# Pairing a minibinder with a STAS/SEC14 domain protein

An exposed β-strand poses a chemical problem: its backbone offers hydrogen bonds, but water satisfies those too. A binder must also suit the surrounding side chains, here a mixture of aromatic, aliphatic and acidic groups. Our target was a STAS/SEC14 domain-containing protein from Desulfovibrionaceae, and our binder had 92 residues. Every structure and binding outcome here was computed rather than measured.

Target sequence: MPVHAAMTRIGDYLFIKSSGDITTIEDGVEYVQAQVAWAREEGVRKLLTDDRDMTISLDYADILALAQYWEQNELATLGLRVAALPPPSSPQGQQAYETAAANRSIVFKVFFDRRQAEDWLRKP

Starting design: DERRVRVWVLTKDGTIDIEVTDRKVKIRFGDKEFEIPIDEAFVRRKVKSDGLDLYRLEYRRDDDDDDDDLLVRLGFRFRDGDRVEVRARLRR

Structure prediction before any mutation:
Amino acid sequence: MPVHAAMTRIGDYLFIKSSGDITTIEDGVEYVQAQVAWAREEGVRKLLTDDRDMTISLDYADILALAQYWEQNELATLGLRVAALPPPSSPQGQQAYETAAANRSIVFKVFFDRRQAEDWLRKP
Amino acid sequence: DERRVRVWVLTKDGTIDIEVTDRKVKIRFGDKEFEIPIDEAFVRRKVKSDGLDLYRLEYRRDDDDDDDDLLVRLGFRFRDGDRVEVRARLRR
Repeated sequence: MPVHAAMTRIGDYLFIKSSGDITTIEDGVEYVQAQVAWAREEGVRKLLTDDRDMTISLDYADILALAQYWEQNELATLGLRVAALPPPSSPQGQQAYETAAANRSIVFKVFFDRRQAEDWLRKP
Repeated sequence: DERRVRVWVLTKDGTIDIEVTDRKVKIRFGDKEFEIPIDEAFVRRKVKSDGLDLYRLEYRRDDDDDDDDLLVRLGFRFRDGDRVEVRARLRR
């Protein structure tokens, strides 16, 4: 199933609801590029991504490559804060990305509770 | 103040970018662009182009005294038989 997402603005953050499958590094790159484009168009820097209906079939090397890609493209993601809600049955993909991002100064954090994610986004 | 929903679909033939507002649905796929005005509380429309079959585009505006929702259903079919269905709610 093709990866797809819907975005709405909620005050000072974007709510992004994804579905479908990320099976290649390019799928992951394109998904984040859509998020960056939306953030720029809306003039906001806070993103809540609800990925609970998405499947990620990337291994750890692929996830590391995604983090390296965005580190190398730092200006595209500069100043963004992303809170992600992973699939509760298989959160490993987003959790691996969180770890890789932390080592690269990419602001991305995983939550299992939407309220906690929103609270974290509100912090300066 | 204009509410909107943005929808993005990644296909093997490219990306589909969709903007839904109170007044229209704008669809971009490759170098093609379609703009479909929202005229009714419920409108069924079809759009067909190379590699994209929009088999469902439905709007429902809640037209009773609670005028705060626009419900949109989008359905895309691709040449390989894959489908994507998106449901979105715009609240006032």

The binder's first strand paired with the target's N-terminal segment, with backbone hydrogen bonds from Arg6, Trp8 and Leu10 to the target's Met7, Ala5 and Val3, respectively. Their side chains reached a neighbouring target helix. Each new design was built on the best so far, which we call the working design.

## 1. Lys46Ser + Arg83Glu

Predicted affinity for the target improved after Lys46Ser + Arg83Glu. Binder position 46, in a loop, made no lasting contact, and position 83, in the last strand, only grazed the target's Met1 before and after. The binder's Val7 even lost its packing on the target's Ala6, so the contacts did not explain the gain. Both substitutions entered the working design.

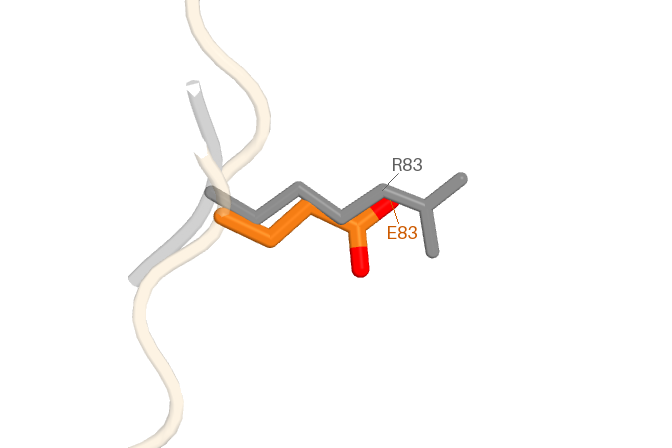
Arg83Glu, with the old side chain gray and the new one orange; target residues, blue in these close-ups, are too distant to appear. In every panel, a dashed line is a polar contact in that particular model; the text follows the consensus of the predictions, so the two can differ.

## 2. Arg6Ile + Val86Leu

In simulations, the Arg6Ile + Val86Leu variant was predicted to bind far less favorably than the working design. Arg6 had packed against the target's Met7 and Trp38 and formed a salt bridge with its Glu41. The binder shifted, and Ile6 kept none of this, nor the backbone hydrogen bond. Leu86 gained packing on the target's Ala6, apparently poor compensation.

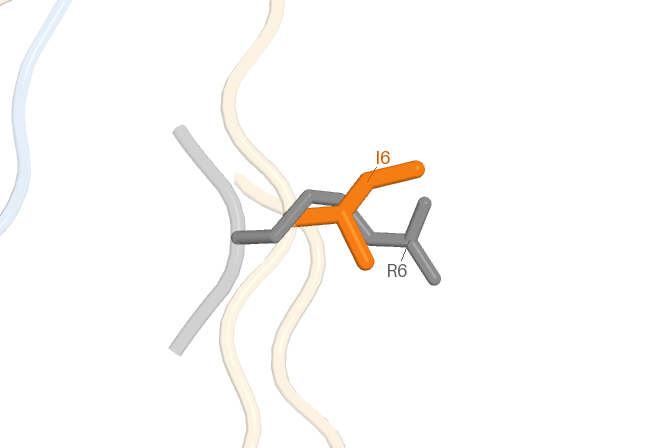
Arg6Ile, with the old binder laid onto the new pose and no target residue close enough to draw.

## 3. Trp8Tyr + Val84His

With Trp8Tyr + Val84His, the binder's predicted hold loosened greatly, and no reliable pose emerged. Trp8 had spread across the target's Val3, His4, Glu30, Tyr31, Ala34 and Trp38, while Val84 had rested on the target's Pro2 and His4. A smaller ring at one site or a more polar group at the other could have been responsible.

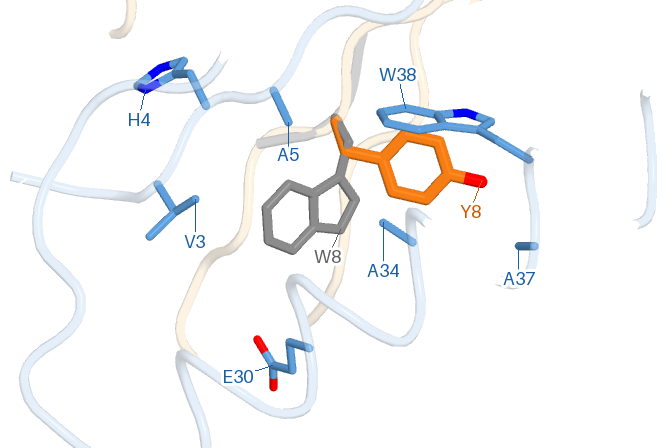
Trp8Tyr, shown with the target's Val3, His4, Ala5, Glu30, Ala34, Ala37 and Trp38.

## 4. Val5Glu + Thr15Leu

In this model, Val5Glu + Thr15Leu appeared to leave the binder much worse at binding, with no dependable placement. Val5 had packed on the target's Thr8, whereas Thr15, in the second strand, had only brushed the target's Glu30. Glutamate may have been unwelcome because it favors strands less than valine and is costly to dehydrate.

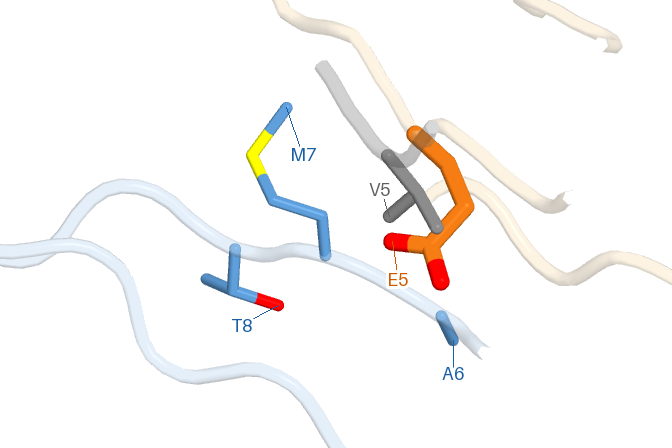
Val5Glu, shown with the target's Ala6, Met7 and Thr8.

## 5. Trp8Leu + Glu85Gln

Versus the working design, Trp8Leu + Glu85Gln was predicted to bind far worse. The binder slid, leaving Leu8 barely in reach of the target's Phe15 and Arg114, although Gln85 found a backbone hydrogen bond with the target's Thr8. Leucine probably offered too little surface to replace the indole.

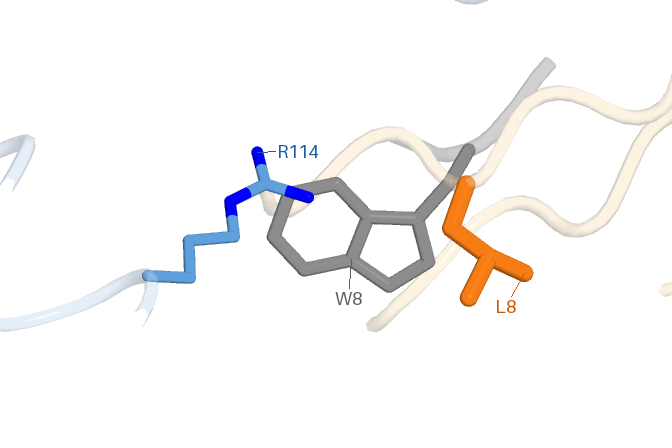
Trp8Leu beside the target's Arg114, with the old binder laid onto the new pose.

## 6. Arg6Leu + Arg45Val

Against the target, the modelled Arg6Leu + Arg45Val variant performed worse than the working design. Leu6 preserved the backbone hydrogen bond and the packing on the target's Met7 and Trp38, but lost the salt bridge to its Glu41. Binder position 45 made no steady contact either way. This suggested that arginine's charge mattered alongside its aliphatic stem.

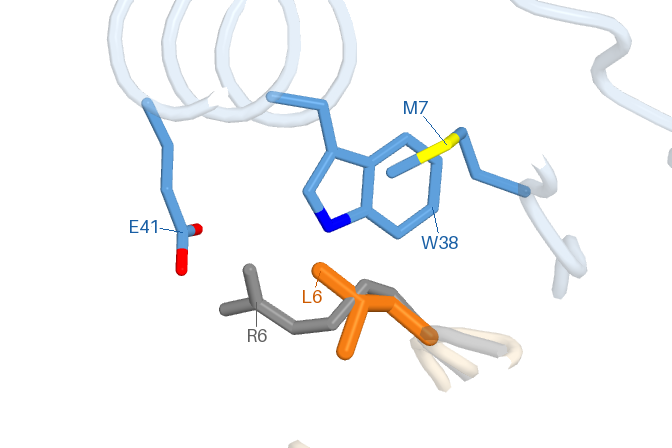
Arg6Leu, shown with the target's Met7, Trp38 and Glu41.

## 7. Arg6Pro + Glu85Phe

Computed affinity fell sharply after Arg6Pro + Glu85Phe, and the binder could not be placed with confidence. Proline lacks both arginine's charge and the backbone NH used in strand pairing, so it plausibly disrupted the join with the target's Met7. Glu85 had made only glancing contact with the target's His4.

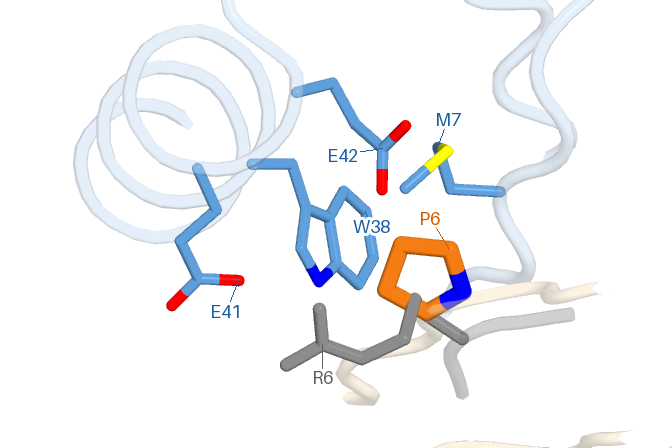
Arg6Pro, with the variant laid onto the earlier design's pose beside the target's Met7, Trp38, Glu41 and Glu42.

## 8. Arg6Tyr + Phe78Ile

In simulations, Arg6Tyr + Phe78Ile was predicted to bind less favorably than the working design. The binder adopted a different pose, in which Tyr6 merely skimmed the target's Ala6 and Lys17, and Ile78 lacked the packing that Phe78 had made on the target's Pro2. Like the other replacements for Arg6, tyrosine offered no positive charge to the target's Glu41.

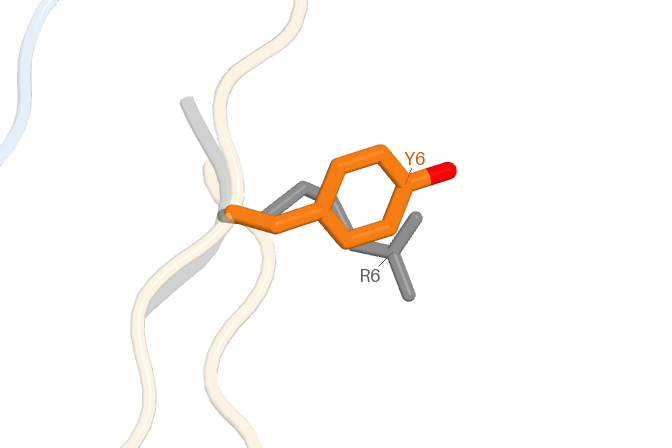
Arg6Tyr, with the old binder laid onto the new pose and no target residue within drawing range.

## 9. Leu10Arg + Val84Tyr

With Leu10Arg + Val84Tyr, the modelled hold on the target loosened greatly. Arg10 kept leucine's contacts with the target's Val3, Asp27 and Glu30, and added a salt bridge to Asp27. However, Tyr84 lost valine's packing on the target's Pro2 and His4, and the binder's Phe78 also left that proline. Those losses may have outweighed the new ion pair.

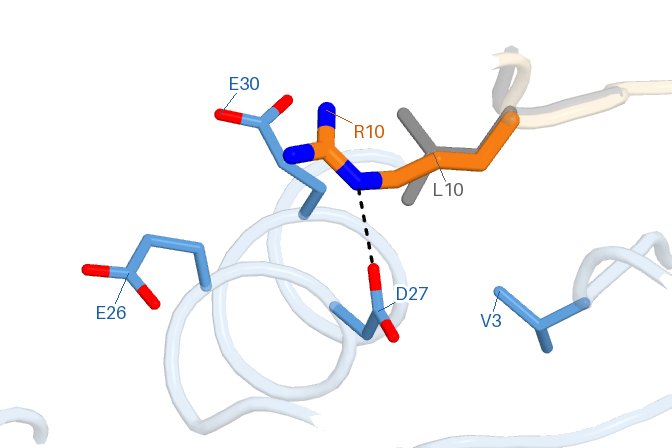
Leu10Arg, shown with the target's Val3, Glu26, Asp27 and Glu30.

## 10. Arg4Met + Val7Pro

In this model, Arg4Met + Val7Pro appeared to leave the binder about as good at binding as before, although in a different pose. Loop position 4 exchanged its salt bridge with the target's Glu42 for a backbone hydrogen bond with the target's Ser19, and Pro7 packed on the target's Ala6. The tie therefore said little about the original interface, and the working design stayed.

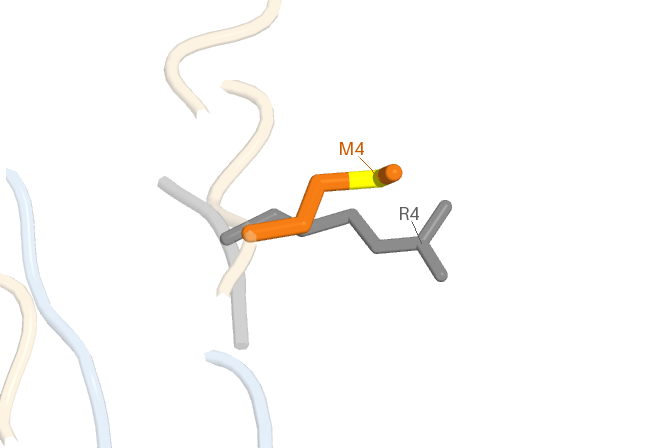
Arg4Met, with the old binder laid onto the new pose and no target residue near enough to show.

## 11. Arg4Asn + Trp8Tyr

Versus the working design, Arg4Asn + Trp8Tyr was expected to bind worse. In another altered pose, Asn4 made a backbone hydrogen bond with the target's Ser19 in place of the salt bridge, and Tyr8 only grazed the target's Phe15. Neither design carrying Tyr8 reproduced tryptophan's broad contact with the helix.

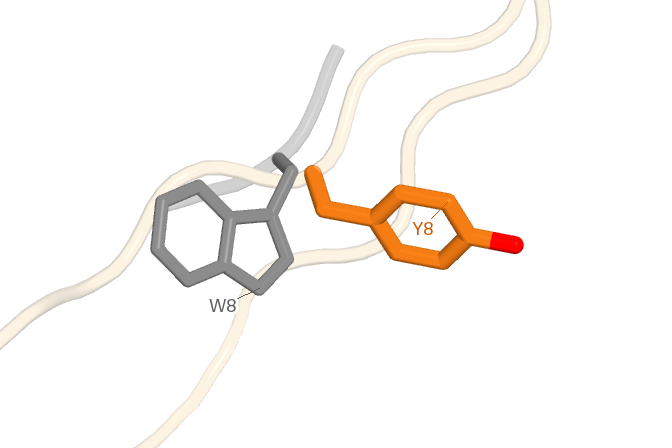
Trp8Tyr, with the old binder laid onto the new pose and no target residue close enough to appear.

## 12. Val5Ile + Val9Gln

Against the target, Val5Ile + Val9Gln performed far worse in the predictions, yielding no trustworthy pose. The two valines had packed on the target's Thr8 and His4, respectively. Glutamine, polar and flexible, was the larger chemical departure, but both designs that changed Val5 lost their pose, so even isoleucine could not be cleared.

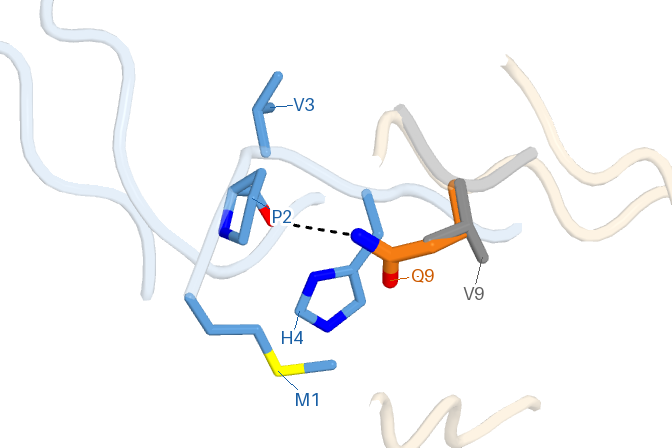
Val9Gln, shown with the target's Met1, Pro2, Val3 and His4.

## 13. Val7Ile + Trp8Met

Predicted affinity dropped steeply after Val7Ile + Trp8Met. Ile7 packed on the target's Ala6, and Met8 kept the backbone hydrogen bond and reached the target's Tyr31, Ala34 and Trp38. Yet Met8 no longer packed on the target's Val3, His4 or Glu30, and the binder's Phe78 and Val84 each lost a contact. Methionine, like leucine and tyrosine, seemed too small to span the site.

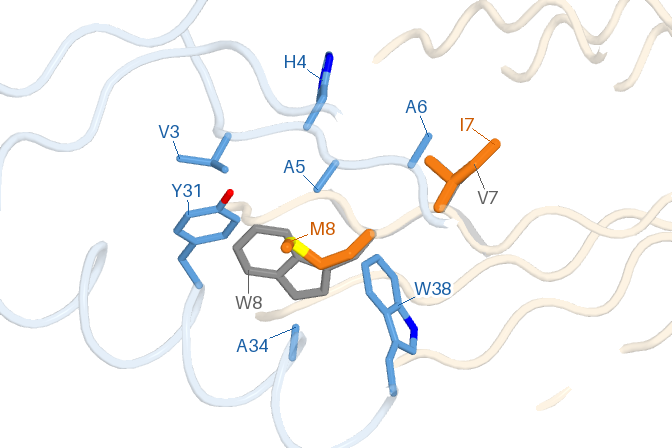
Trp8Met and Val7Ile, shown with the target's Val3, His4, Ala5, Ala6, Tyr31, Ala34 and Trp38.

## 14. Arg4Tyr + Tyr59Ile

In simulations, Arg4Tyr + Tyr59Ile was predicted to bind more favorably than the working design. Tyr4 replaced the salt bridge to the target's Glu42 with a hydrogen bond, and packed against both that glutamate and the target's Met7. A ring with a polar tip plausibly suited this mixed surface, though position 59, which made no steady contact, could have contributed through the binder's fold. Both substitutions were carried forward.

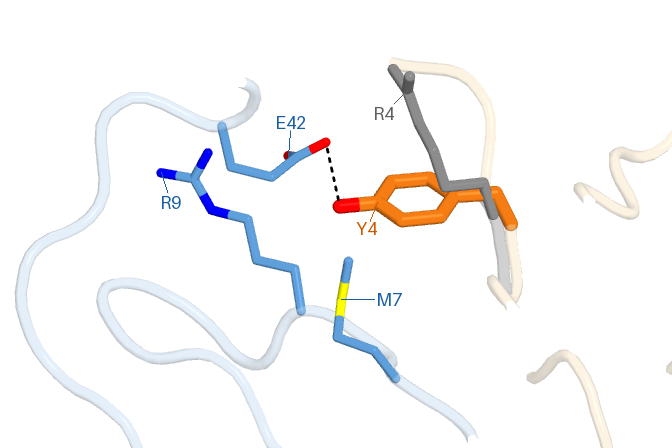
Arg4Tyr, shown with the target's Met7, Arg9 and Glu42.

## 15. Asp50Gly + Asp68Ile

With Asp50Gly + Asp68Ile, the computed hold loosened greatly relative to the new working design. Neither loop position had lasting contact with the target, before or after. The binder's Asp82 lost its packing on the target's Pro2, but the contacts hardly explained so large a decline.

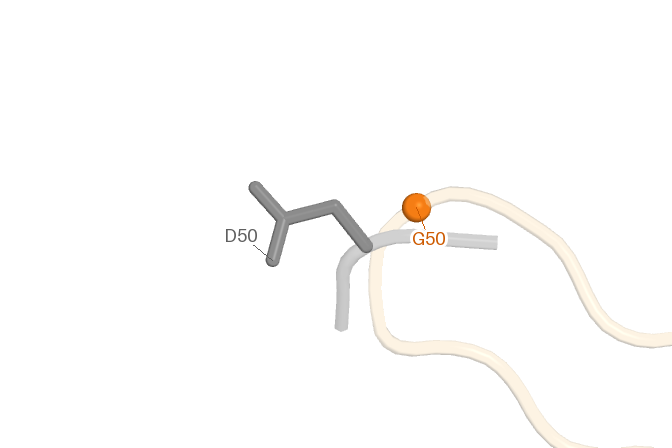
Asp50Gly, with no target residue near enough to draw.

## 16. Leu10Lys + Lys32Glu

In this model, Leu10Lys + Lys32Glu appeared to leave the binder worse at binding. Lys10 retained leucine's contacts and formed salt bridges with the target's Asp27 and Glu30. Binder position 32 stayed off the interface, and the binder's Asp82 lost its contact with the target's Pro2. The ion pairs may not have repaid the cost of stripping water from the charges.

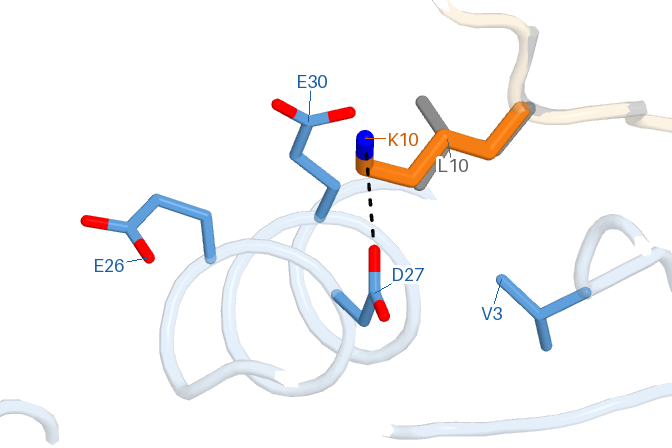
Leu10Lys, shown with the target's Val3, Glu26, Asp27 and Glu30.

## 17. Leu10Lys + Val86Ile

Versus the working design, Leu10Lys + Val86Ile was predicted to bind worse. Lys10 formed a salt bridge with the target's Asp27, and Ile86 packed on the target's His4, which valine had only brushed. All three designs with a cation at position 10 thus fell short, suggesting a preference for leucine, although each carried a second substitution.

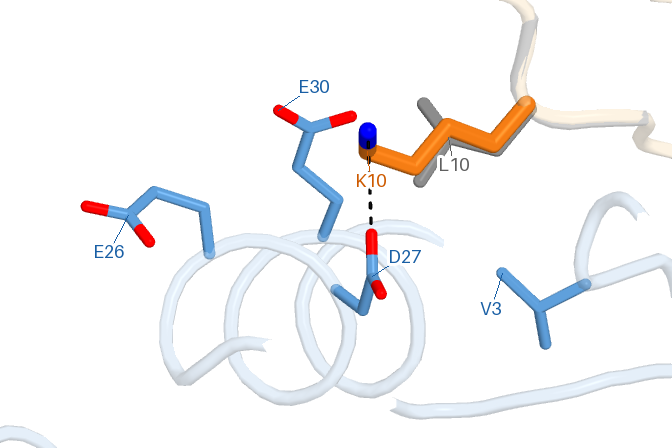
Leu10Lys in this design, shown with the target's Val3, Glu26, Asp27 and Glu30.

## What this target wanted from a binder

The best overall was design 14, carrying Arg4Tyr + Lys46Ser + Tyr59Ile + Arg83Glu. It had a confidently modelled interface and was predicted to bind far better than the starting design.

Final design: DERYVRVWVLTKDGTIDIEVTDRKVKIRFGDKEFEIPIDEAFVRRSVKSDGLDLYRLEIRRDDDDDDDDLLVRLGFRFRDGDEVEVRARLRR

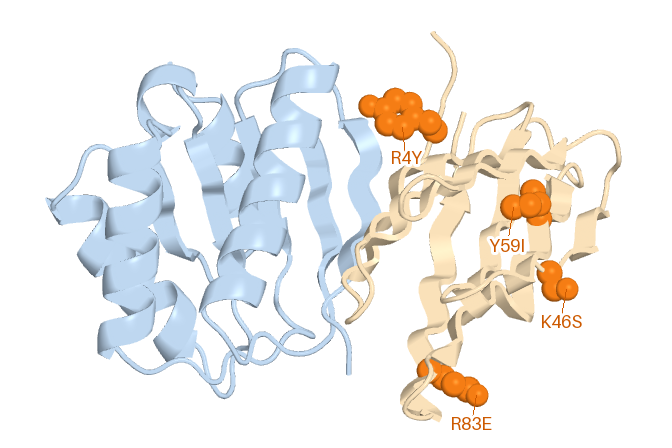
The whole final complex, with the target pale blue, the binder pale orange and the side chains that differ from the start as orange spheres.

Because substitutions came in pairs, the lessons for single positions remained inferences. The predictions favored a paired binder strand with a broad indole at position 8, lying against the target's helix. At position 6 they favored arginine, whose stem packed on the target's Met7 and Trp38 while its charge met Glu41. Position 10 seemed to prefer leucine, and position 4 was well served by tyrosine against the target's Met7 and Glu42. Compact valines at binder positions 5 and 9 covered the target's Thr8 and His4, while the binder's Phe78, Asp82 and Val84 gathered around the target's Pro2.

The predictions argued against shrinking the binder's Trp8, removing the charge of Arg6, putting polar side chains at positions 5 or 9, or enlarging Val84. They also disfavored a cation at position 10, even though it formed salt bridges with the target's nearby acids.